A binder at this site must cover a β-sheet surface of mixed chemistry, where aromatic and aliphatic side chains lie among hydroxyl groups and beside loops carrying acidic residues. The problem is to bury the greasy parts without leaving polar groups short of partners. The target is a glyoxalase/bleomycin resistance protein/dioxygenase superfamily protein from Propionibacteriales, and the binder is a helical, 92-residue minibinder. Every structure and binding outcome here is computed, not measured.

Target sequence: MGTVSFEGLVIFCADVEKSAAFYEGLLGLRRQSSDGDITLALPTKGNPEGAWLLLHKRHEGIDVTPHELGTFTVDDVDGLVERLRADGHRITSEPTDQPWGVREANVADPDGYTLTLSQPLPTASS

Starting binder: SEKTLGELRRELRKAKDAAEFLRENPDARRFMRRNRVLARVEKLINADDPAAFQAQLKRFVDENPEELYKNGRALFFIHELKVVTKAAVEAQ

Co-folded model of the target and the binder:
């Protein structure tokens, strides 16, 4: 019986450098390679090389529907959201404490792909 | 069992010439054929130099945009071939 592992994602970008400013510049993802398109690392627990995120130039005339990419753990969701807002990025849901022990926001990248930014909260006294 | 895309990536990152890498690596050629997006494997592996390889790869990409958009694994591998080839062309 084979195993399943996650290898990476491709997203299609109207402007690859704008997308890099979002993922590499503001979210801090590490650039792995570049040739017009850009590959960034998506670090995962126990995998120091991580999965890959390919920021691929979107060809004119090809219809691509942006979708949710997933949840990214962050250490300061409020600070990151303020930086994203200051740079003109869309905050689709403001940072809010959730009953399952995180503080989360939802944001959109320059092409409309959405991310959940999730900050674990310490156990609080009632 | 077949090599993963991550294993092929690690091997390709050590290569100085993408055409030679493909000629010498049956697992890489098998990956390309099974993903059906690189029907021009023979032209790629027979390129005379890195600039010729670059031209063949560009032509393939330019001629097949809709099929490539359907296969993220192929897009990623093509990107890695381009990175190696660009470095080789610039080293000339």
């Amino acid at each position: 019986m084979g195993t399943v592992s996650f290898e990476g994602l491709v997203i299609f970008c109207a402007d690859v450098e704008k997308s890099a400013a979002f993922y590499e510049g503001l979210l801090g993802l590490r650039r792995q390679s570049s040739d017009g398109d850009i590959t960034l690392a998506l670090p995962t627990k126990g995998n120091p090389e991580g999965a890959w995120l390919l920021l691929h130039k979107r060809h004119e005339g090809i219809d691509v529907t942006p979708h949710e990419l997933g949840t990214f753990t962050v250490d300061d969701v409020d600070g990151l959201v303020e930086r994203l807002r200051a740079d003109g990025h869309r905050i689709t849901s403001e940072p809010t404490d959730q009953p399952w022990g995180v503080r989360e926001a939802n944001v959109a990248d320059p092409d409309g792909y959405t991310l959940t930014l999730s900050q674990p909260l310490p156990t609080a006294s009632s | 069992s077949e090599k993963t895309l991550g294993e092929l990536r690690r091997e390709l990152r050590k290569a100085k010439d993408a055409a030679e890498f493909l000629r010498e690596n049956p697992d890489a050629r098998r990956f390309m054929r099974r993903n059906r997006v690189l029907a021009r494997v023979e032209k790629l592996i027979n390129a005379d130099d890195p600039a010729a390889f670059q031209a063949q790869l560009k032509r393939f990409v330019d001629e097949n945009p809709e099929e490539l958009y359907k296969n993220g694994r192929a897009l990623f591998f093509i990107h890695e071939l381009k990175v190696v080839t660009k470095a080789a062309v610039e080293a000339q």

Mutations are always in the binder. Each variant is built on and compared with the running best, initially the starting design.

## Variant 1

Per the model, V83R moves binding downward. V83, on binder helix 7, only grazes target S33, S34 and D35. Arginine could in principle pair with that aspartate, but the complex can no longer be placed reliably, perhaps because the long side chain lacks room.

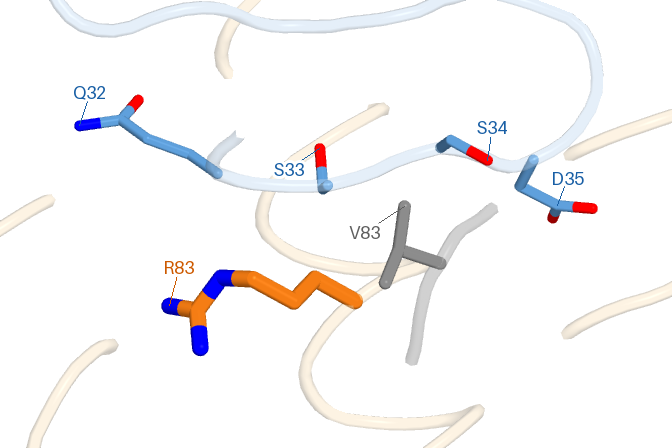
V83R beside target Q32, S33, S34 and D35, with the old side chain gray, the new one orange and target residues blue. Throughout, dashed lines are the polar contacts of just the one model drawn; the description keeps to bonds found in a majority of the models.

## Variant 2

For L75N, the predicted call is weakened binding. L75, also on helix 7, rests against target F12 and H56, and with asparagine the binding geometry becomes uncertain. A polar amide is probably a poor substitute for leucine against these rings.

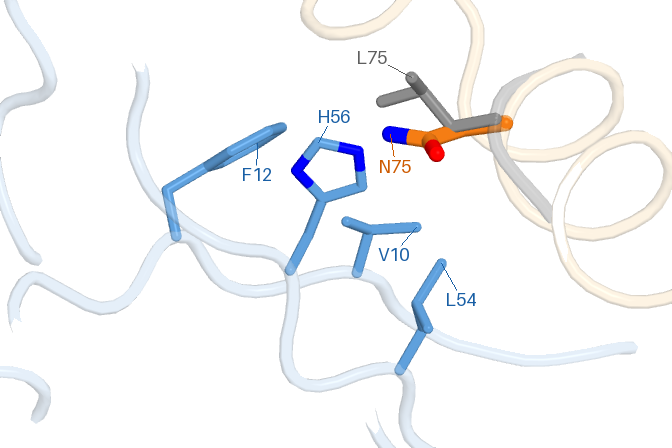
L75N with target V10, F12, L54 and H56.

## Variant 3

R9E+Y69R+V83T makes predicted binding about the same. On helix 6, R69 keeps tyrosine's contacts with target F12, I62 and V64 but gives up those with K57, R58 and H59. On helix 1, E9 loses the hydrogen bond to target Q32, while T83 stays peripheral. New contacts from binder P65 and L75 may offset the losses. The starting design stays.

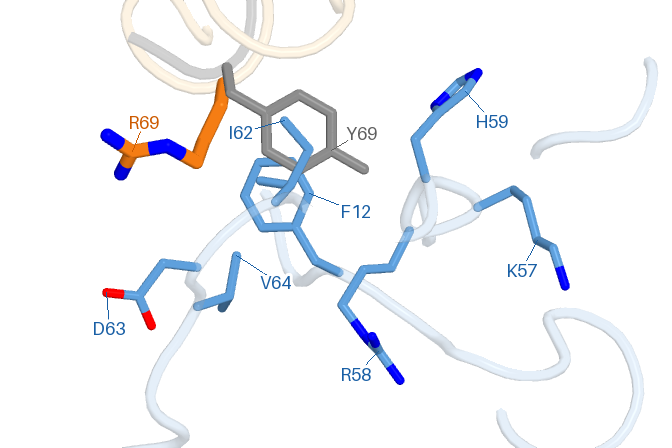
Y69R with target F12, K57, R58, H59, I62, D63 and V64.

## Variant 4

After H79Q, the binder is expected to show a large loss in affinity. H79, on helix 7, hydrogen-bonds to target S33 and T39 while lying against S34, D37 and L54. Glutamine yields no dependable arrangement, suggesting that the flat ring matters as well as its hydrogen bonding.

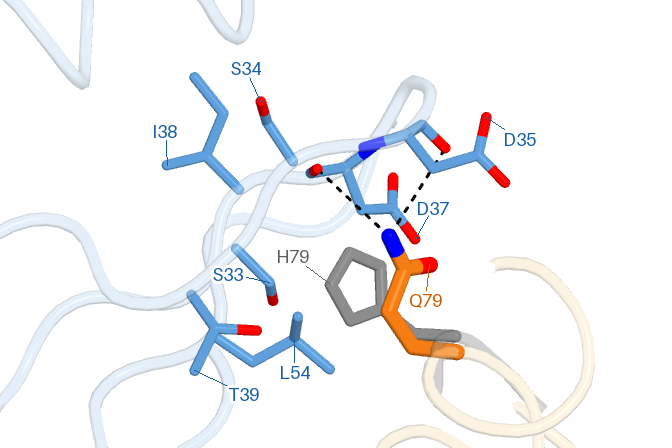
H79Q with target S33, S34, D35, D37, I38, T39 and L54.

## Variant 5

Y69E probably leaves the binder holding the target far more tightly, as modelled. Glutamate keeps contact with target F12 and I62 but drops R58, H59, V64 and the backbone hydrogen bonds to K57 and H59. Binder P65 now reaches target H59. The shorter contact list does not explain the gain, though removing a bulky ring may let helix 6 settle. Y69E is carried forward.

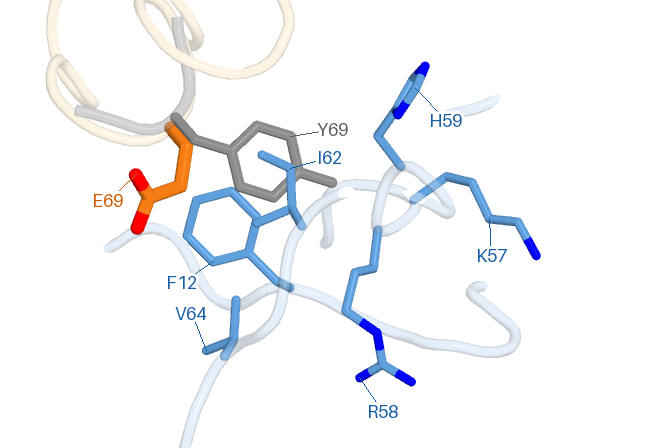
Y69E with target F12, K57, R58, H59, I62 and V64.

## Variant 6

With F76L, modelled binding falls below the running best. F76, on helix 7, spans target T39 and W52, whereas leucine retains only W52. Binder R9 gains contact with that tryptophan and L5 loses target E7. Leucine may have too little reach across the sheet.

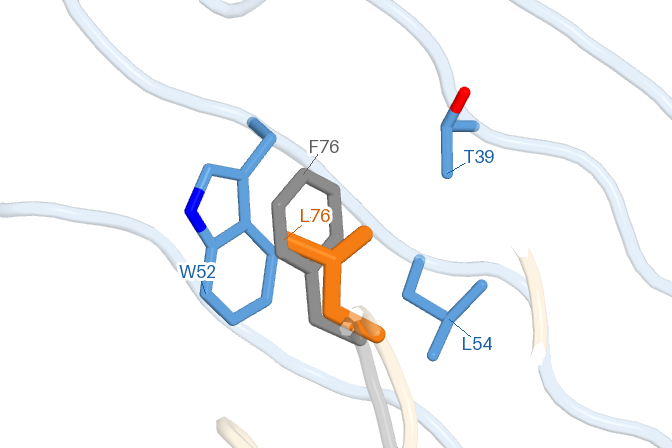
F76L with target T39, W52 and L54.

## Variant 7

For L75N+F76W+E80I, the computed call is much weaker binding. These helix 7 mutations alter the contacts with target F12, H56, T39 and W52 and remove the group that hydrogen-bonds to S33. No convincing complex emerges. L75N is already unfavorable alone, but the shares of the others are unknown.

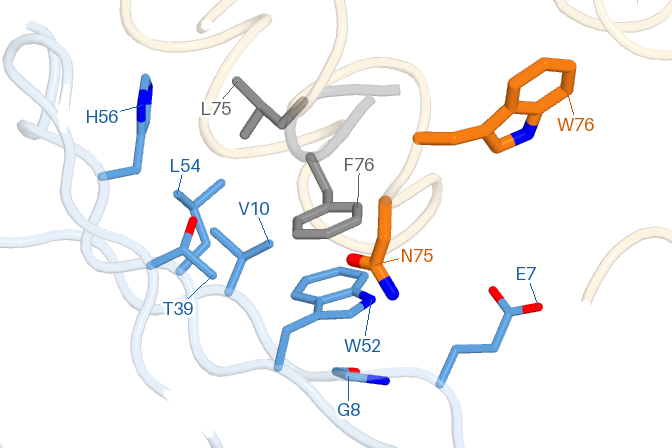
L75N+F76W laid onto the earlier design's pose, with target E7, G8, V10, T39, W52, L54 and H56.

## Variant 8

P65N+H79R+K86F makes predicted binding far weaker. In the running best, P65 meets target H59 and I62, H79 bonds to S33, and K86 forms a salt bridge with D35. The variant's placement is unresolved. Losing the histidine is a plausible cause given H79Q, though it is not isolated here.

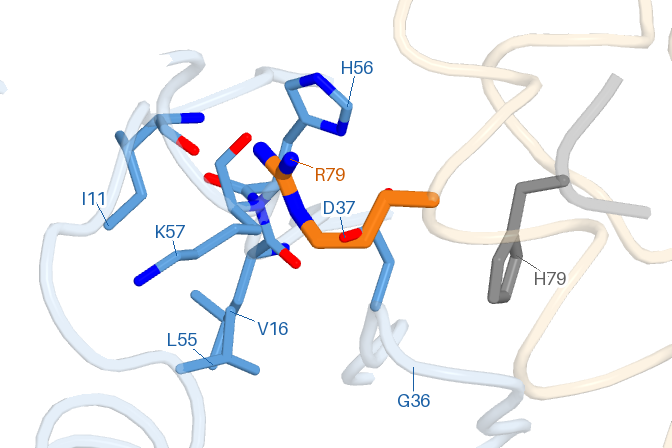
H79R laid onto the earlier design's pose, with target I11, V16, G36, D37, L55, H56 and K57.

## Variant 9

After E69Q+G72M+K82M, expected affinity drops sharply. Q69 keeps target F12 but trades I62 for a hydrogen bond to the D63 backbone. M72 reaches target V10, which glycine only brushes, and M82 forfeits the salt bridge to D35. Binder R73 also loses its bridge to target E7. New contacts, including F76 with target G8 and V10, apparently cannot make up for the lost charge pairs.

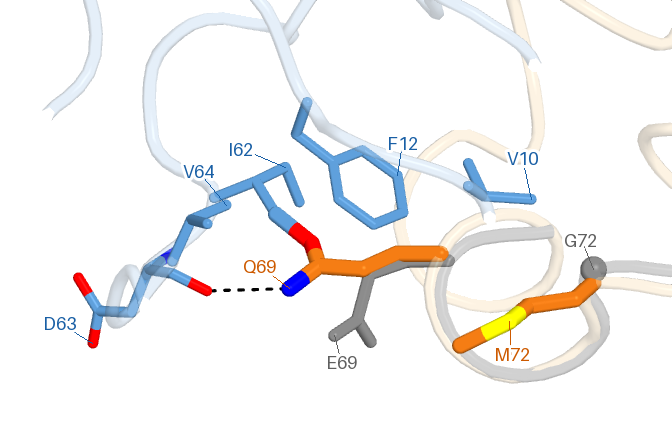
E69Q+G72M with target V10, F12, I62, D63 and V64.

## Variant 10

R13K+E69M likely tightens binding, according to the prediction. M69 touches the same target F12 and I62 as glutamate, while K13, on helix 1, gives up a faint contact with target Q32. A flexible nonpolar chain plausibly suits those two hydrophobic residues better than a carboxylate, although the mutations are not tested separately. Both enter the running best.

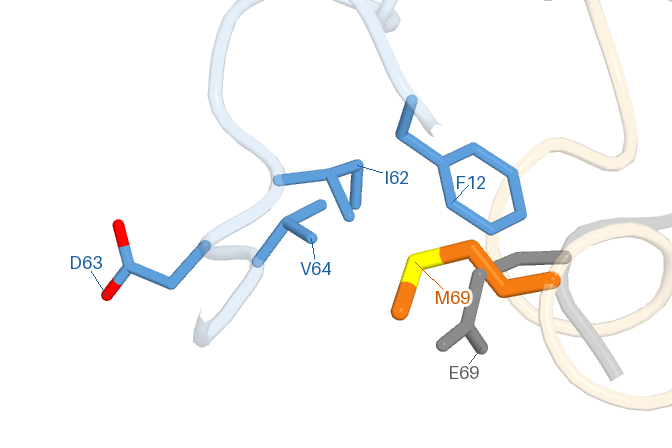
E69M with target F12, I62, D63 and V64.

## Variant 11

Per the model, R9Y+E66Q+L75M moves binding steeply downward. Y9 loses the hydrogen bond to target Q32, and Q66 nearly leaves I62. M75 adds target V10 to F12 and H56, but binder L5 leaves target W52 and H79 stops hydrogen-bonding to T39. Extra nonpolar contact does not seem to offset these scattered losses.

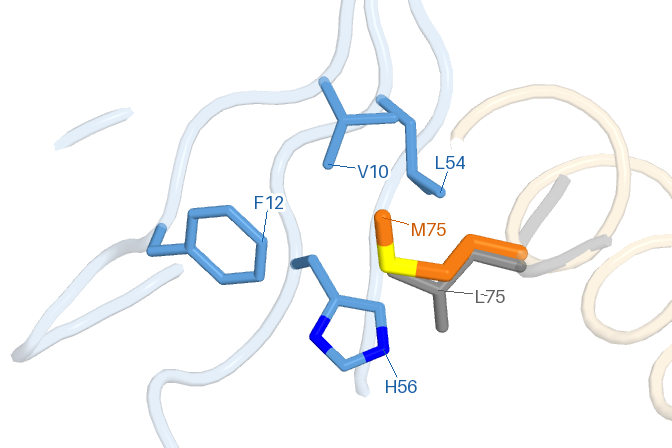
L75M with target V10, F12, L54 and H56.

## Variant 12

For M69W+E80H, the predicted call is greatly weakened binding. The mutations replace the methionine against target F12 and I62 and the glutamate bonded to S33, leaving no trustworthy docking. Crowding by tryptophan would fit the benefit of removing tyrosine here, but E80H could also be responsible.

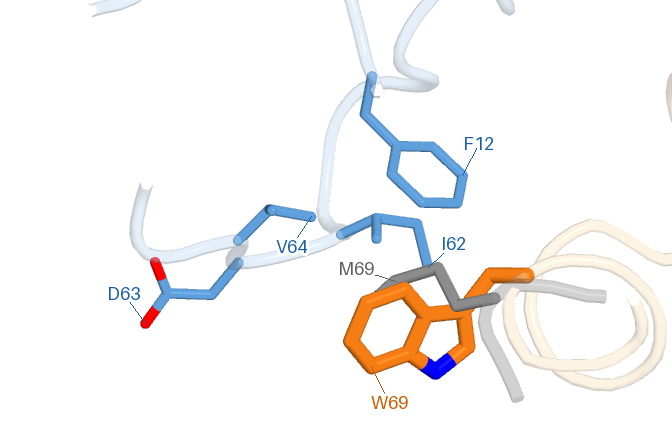
M69W with target F12, I62, D63 and V64.

## Variant 13

L5W+E66D+F76M makes modelled binding much weaker. W5, on helix 1, keeps target E7 but loses W52, and the shorter D66 scarcely reaches I62. Binder E80 loses its hydrogen bond to target S33. M76 extends coverage from target W52 to T39 and L54, so the damage may lie elsewhere.

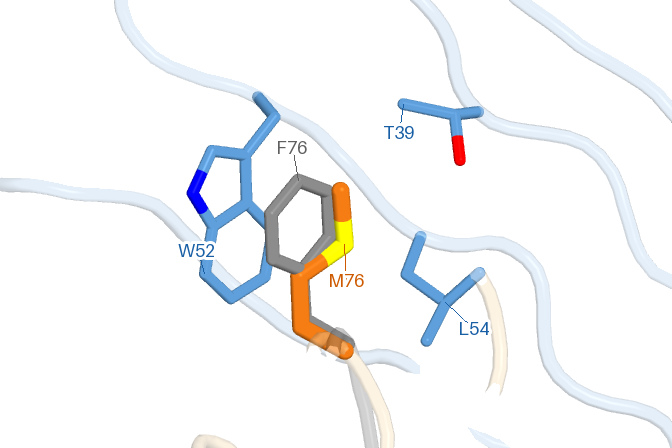
F76M with target T39, W52 and L54.

## Variant 14

After R73I+F76S, the binder is predicted to lose much affinity. I73 still touches target E7 but cannot form arginine's salt bridge. S76 remains beside target W52 with little nonpolar surface to offer it, and binder R9 loses its bond to target Q32. Either mutation could account for the decline.

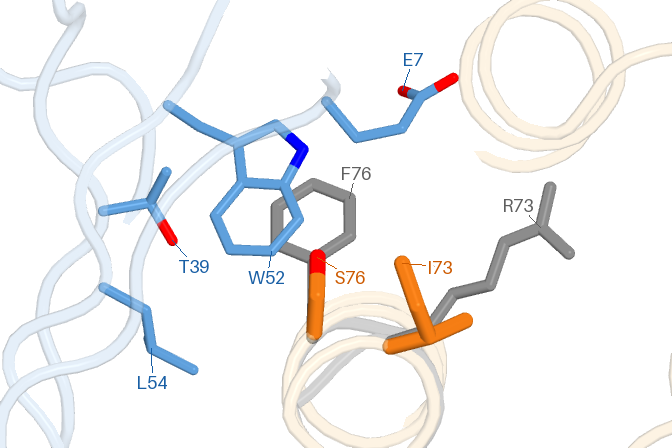
R73I+F76S with target E7, T39, W52 and L54.

## Variant 15

L5N+F76L probably leaves binding far looser, as computed. N5 abandons target E7 and W52, while L76 keeps W52. Hydrogen bonds from binder R9, H79 and E80 to target Q32, T39 and S33 also disappear. Poorer packing around the tryptophan may unsettle this neighboring polar network.

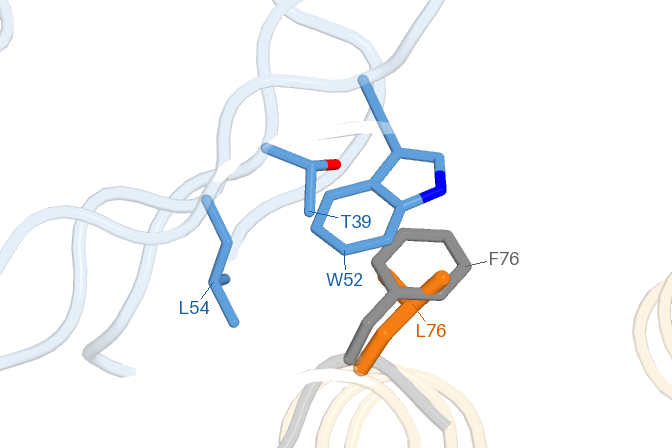
F76L with target T39, W52 and L54.

## Variant 16

With R73E+L75F+F76D, modelled binding falls far below the running best, and the binder finds no clear seat. In the previous geometry, E73 would face the like charge of target E7, F75 would add bulk at F12 and H56, and D76 would press a carboxylate against W52. Each is a plausible liability.

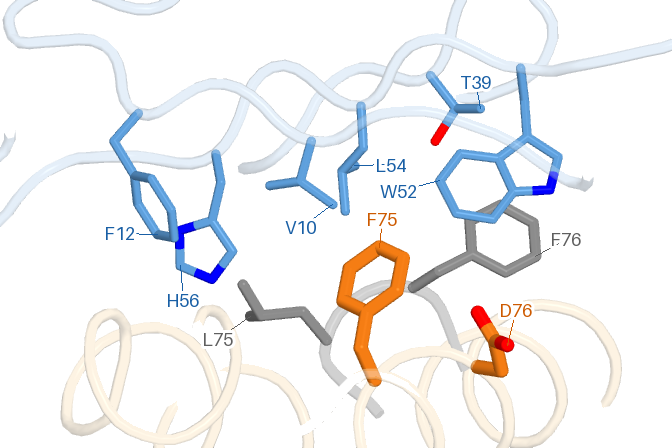
L75F+F76D with target V10, F12, T39, W52, L54 and H56.

## Variant 17

For D62E+F76M+K86T, the predicted call is improved binding. On helix 5, E62 makes a backbone hydrogen bond with target H59, which aspartate hardly meets. M76 again spans target T39, W52 and L54, and T86 replaces the salt bridge to D35 with a hydrogen bond. Binder L5 loses target E7. Broader sheet coverage may help, but F76M also appears in the much poorer variant 13, so credit belongs to the set. All three are carried forward.

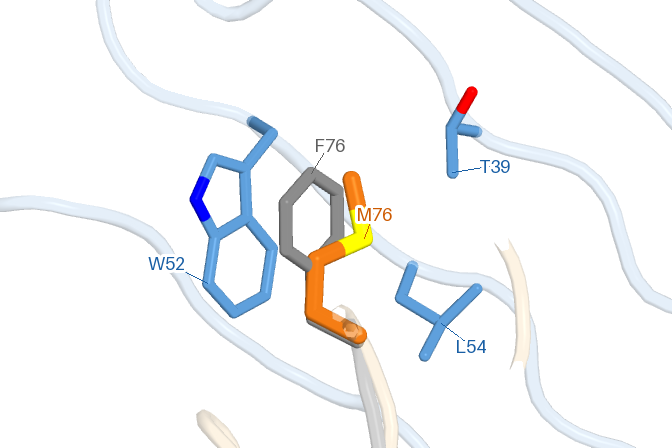
F76M with target T39, W52 and L54.

## Variant 18

L5M+R9Q+P65S makes predicted binding far weaker. M5 only skims target E7 and W52, Q9 loses the hydrogen bond to Q32, and S65 keeps H59 but loses I62. Helices 1 and 6 both seem to loosen their hold, and the variant is set aside.

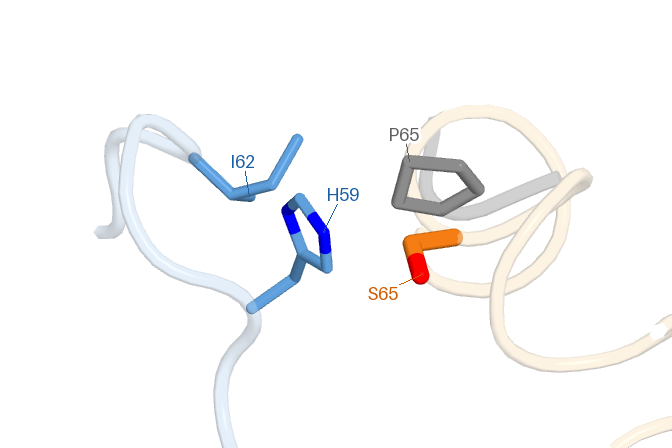
P65S with target H59 and I62.

## What this target wants

The best design overall is variant 17, carrying R13K+D62E+Y69M+F76M+K86T. Its modelled interface is confident, and its predicted binding is far better than that of the start.

Final binder: SEKTLGELRRELKKAKDAAEFLRENPDARRFMRRNRVLARVEKLINADDPAAFQAQLKRFVEENPEELMKNGRALMFIHELKVVTTAAVEAQ

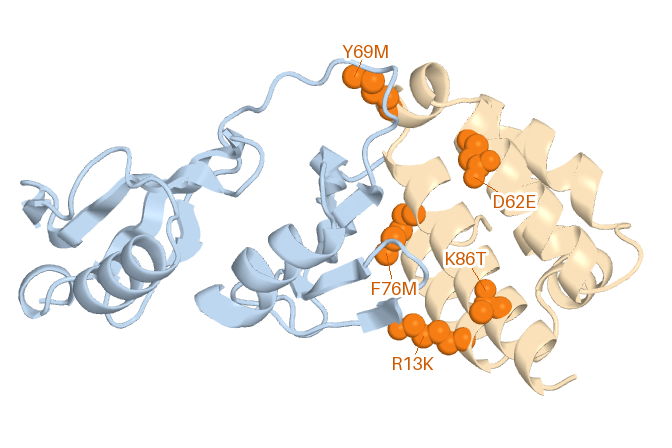
The whole final complex, with the target pale blue, the binder pale orange and side chains that differ from the start as orange spheres.

The predictions favor an interface centered on helix 7. Single mutations support histidine at binder position 79, among target S33, T39 and L54, and nonpolar leucine at 75, against F12 and H56. Position 76 appears to need a hydrophobic chain that reaches beyond target W52, as phenylalanine and methionine can. At 69, facing target F12 and I62, glutamate outdoes tyrosine, and methionine paired with R13K does better still.

Evidence at the rim comes from combined mutations and is less certain. It favors keeping binder L5 on target W52, P65 and E66 on I62, R73 paired with E7, and E80 bonded to S33. The best design also places binder R9 at target Q32, E62 at H59, and K82 and T86 at D35.

The models argue against replacing H79, putting arginine at 83, using large aromatics at 69, or introducing small polar residues at 75 and 76. They also caution against choosing by contacts alone, since the largest single-mutation gain in predicted binding comes from a side chain that touches less of the target.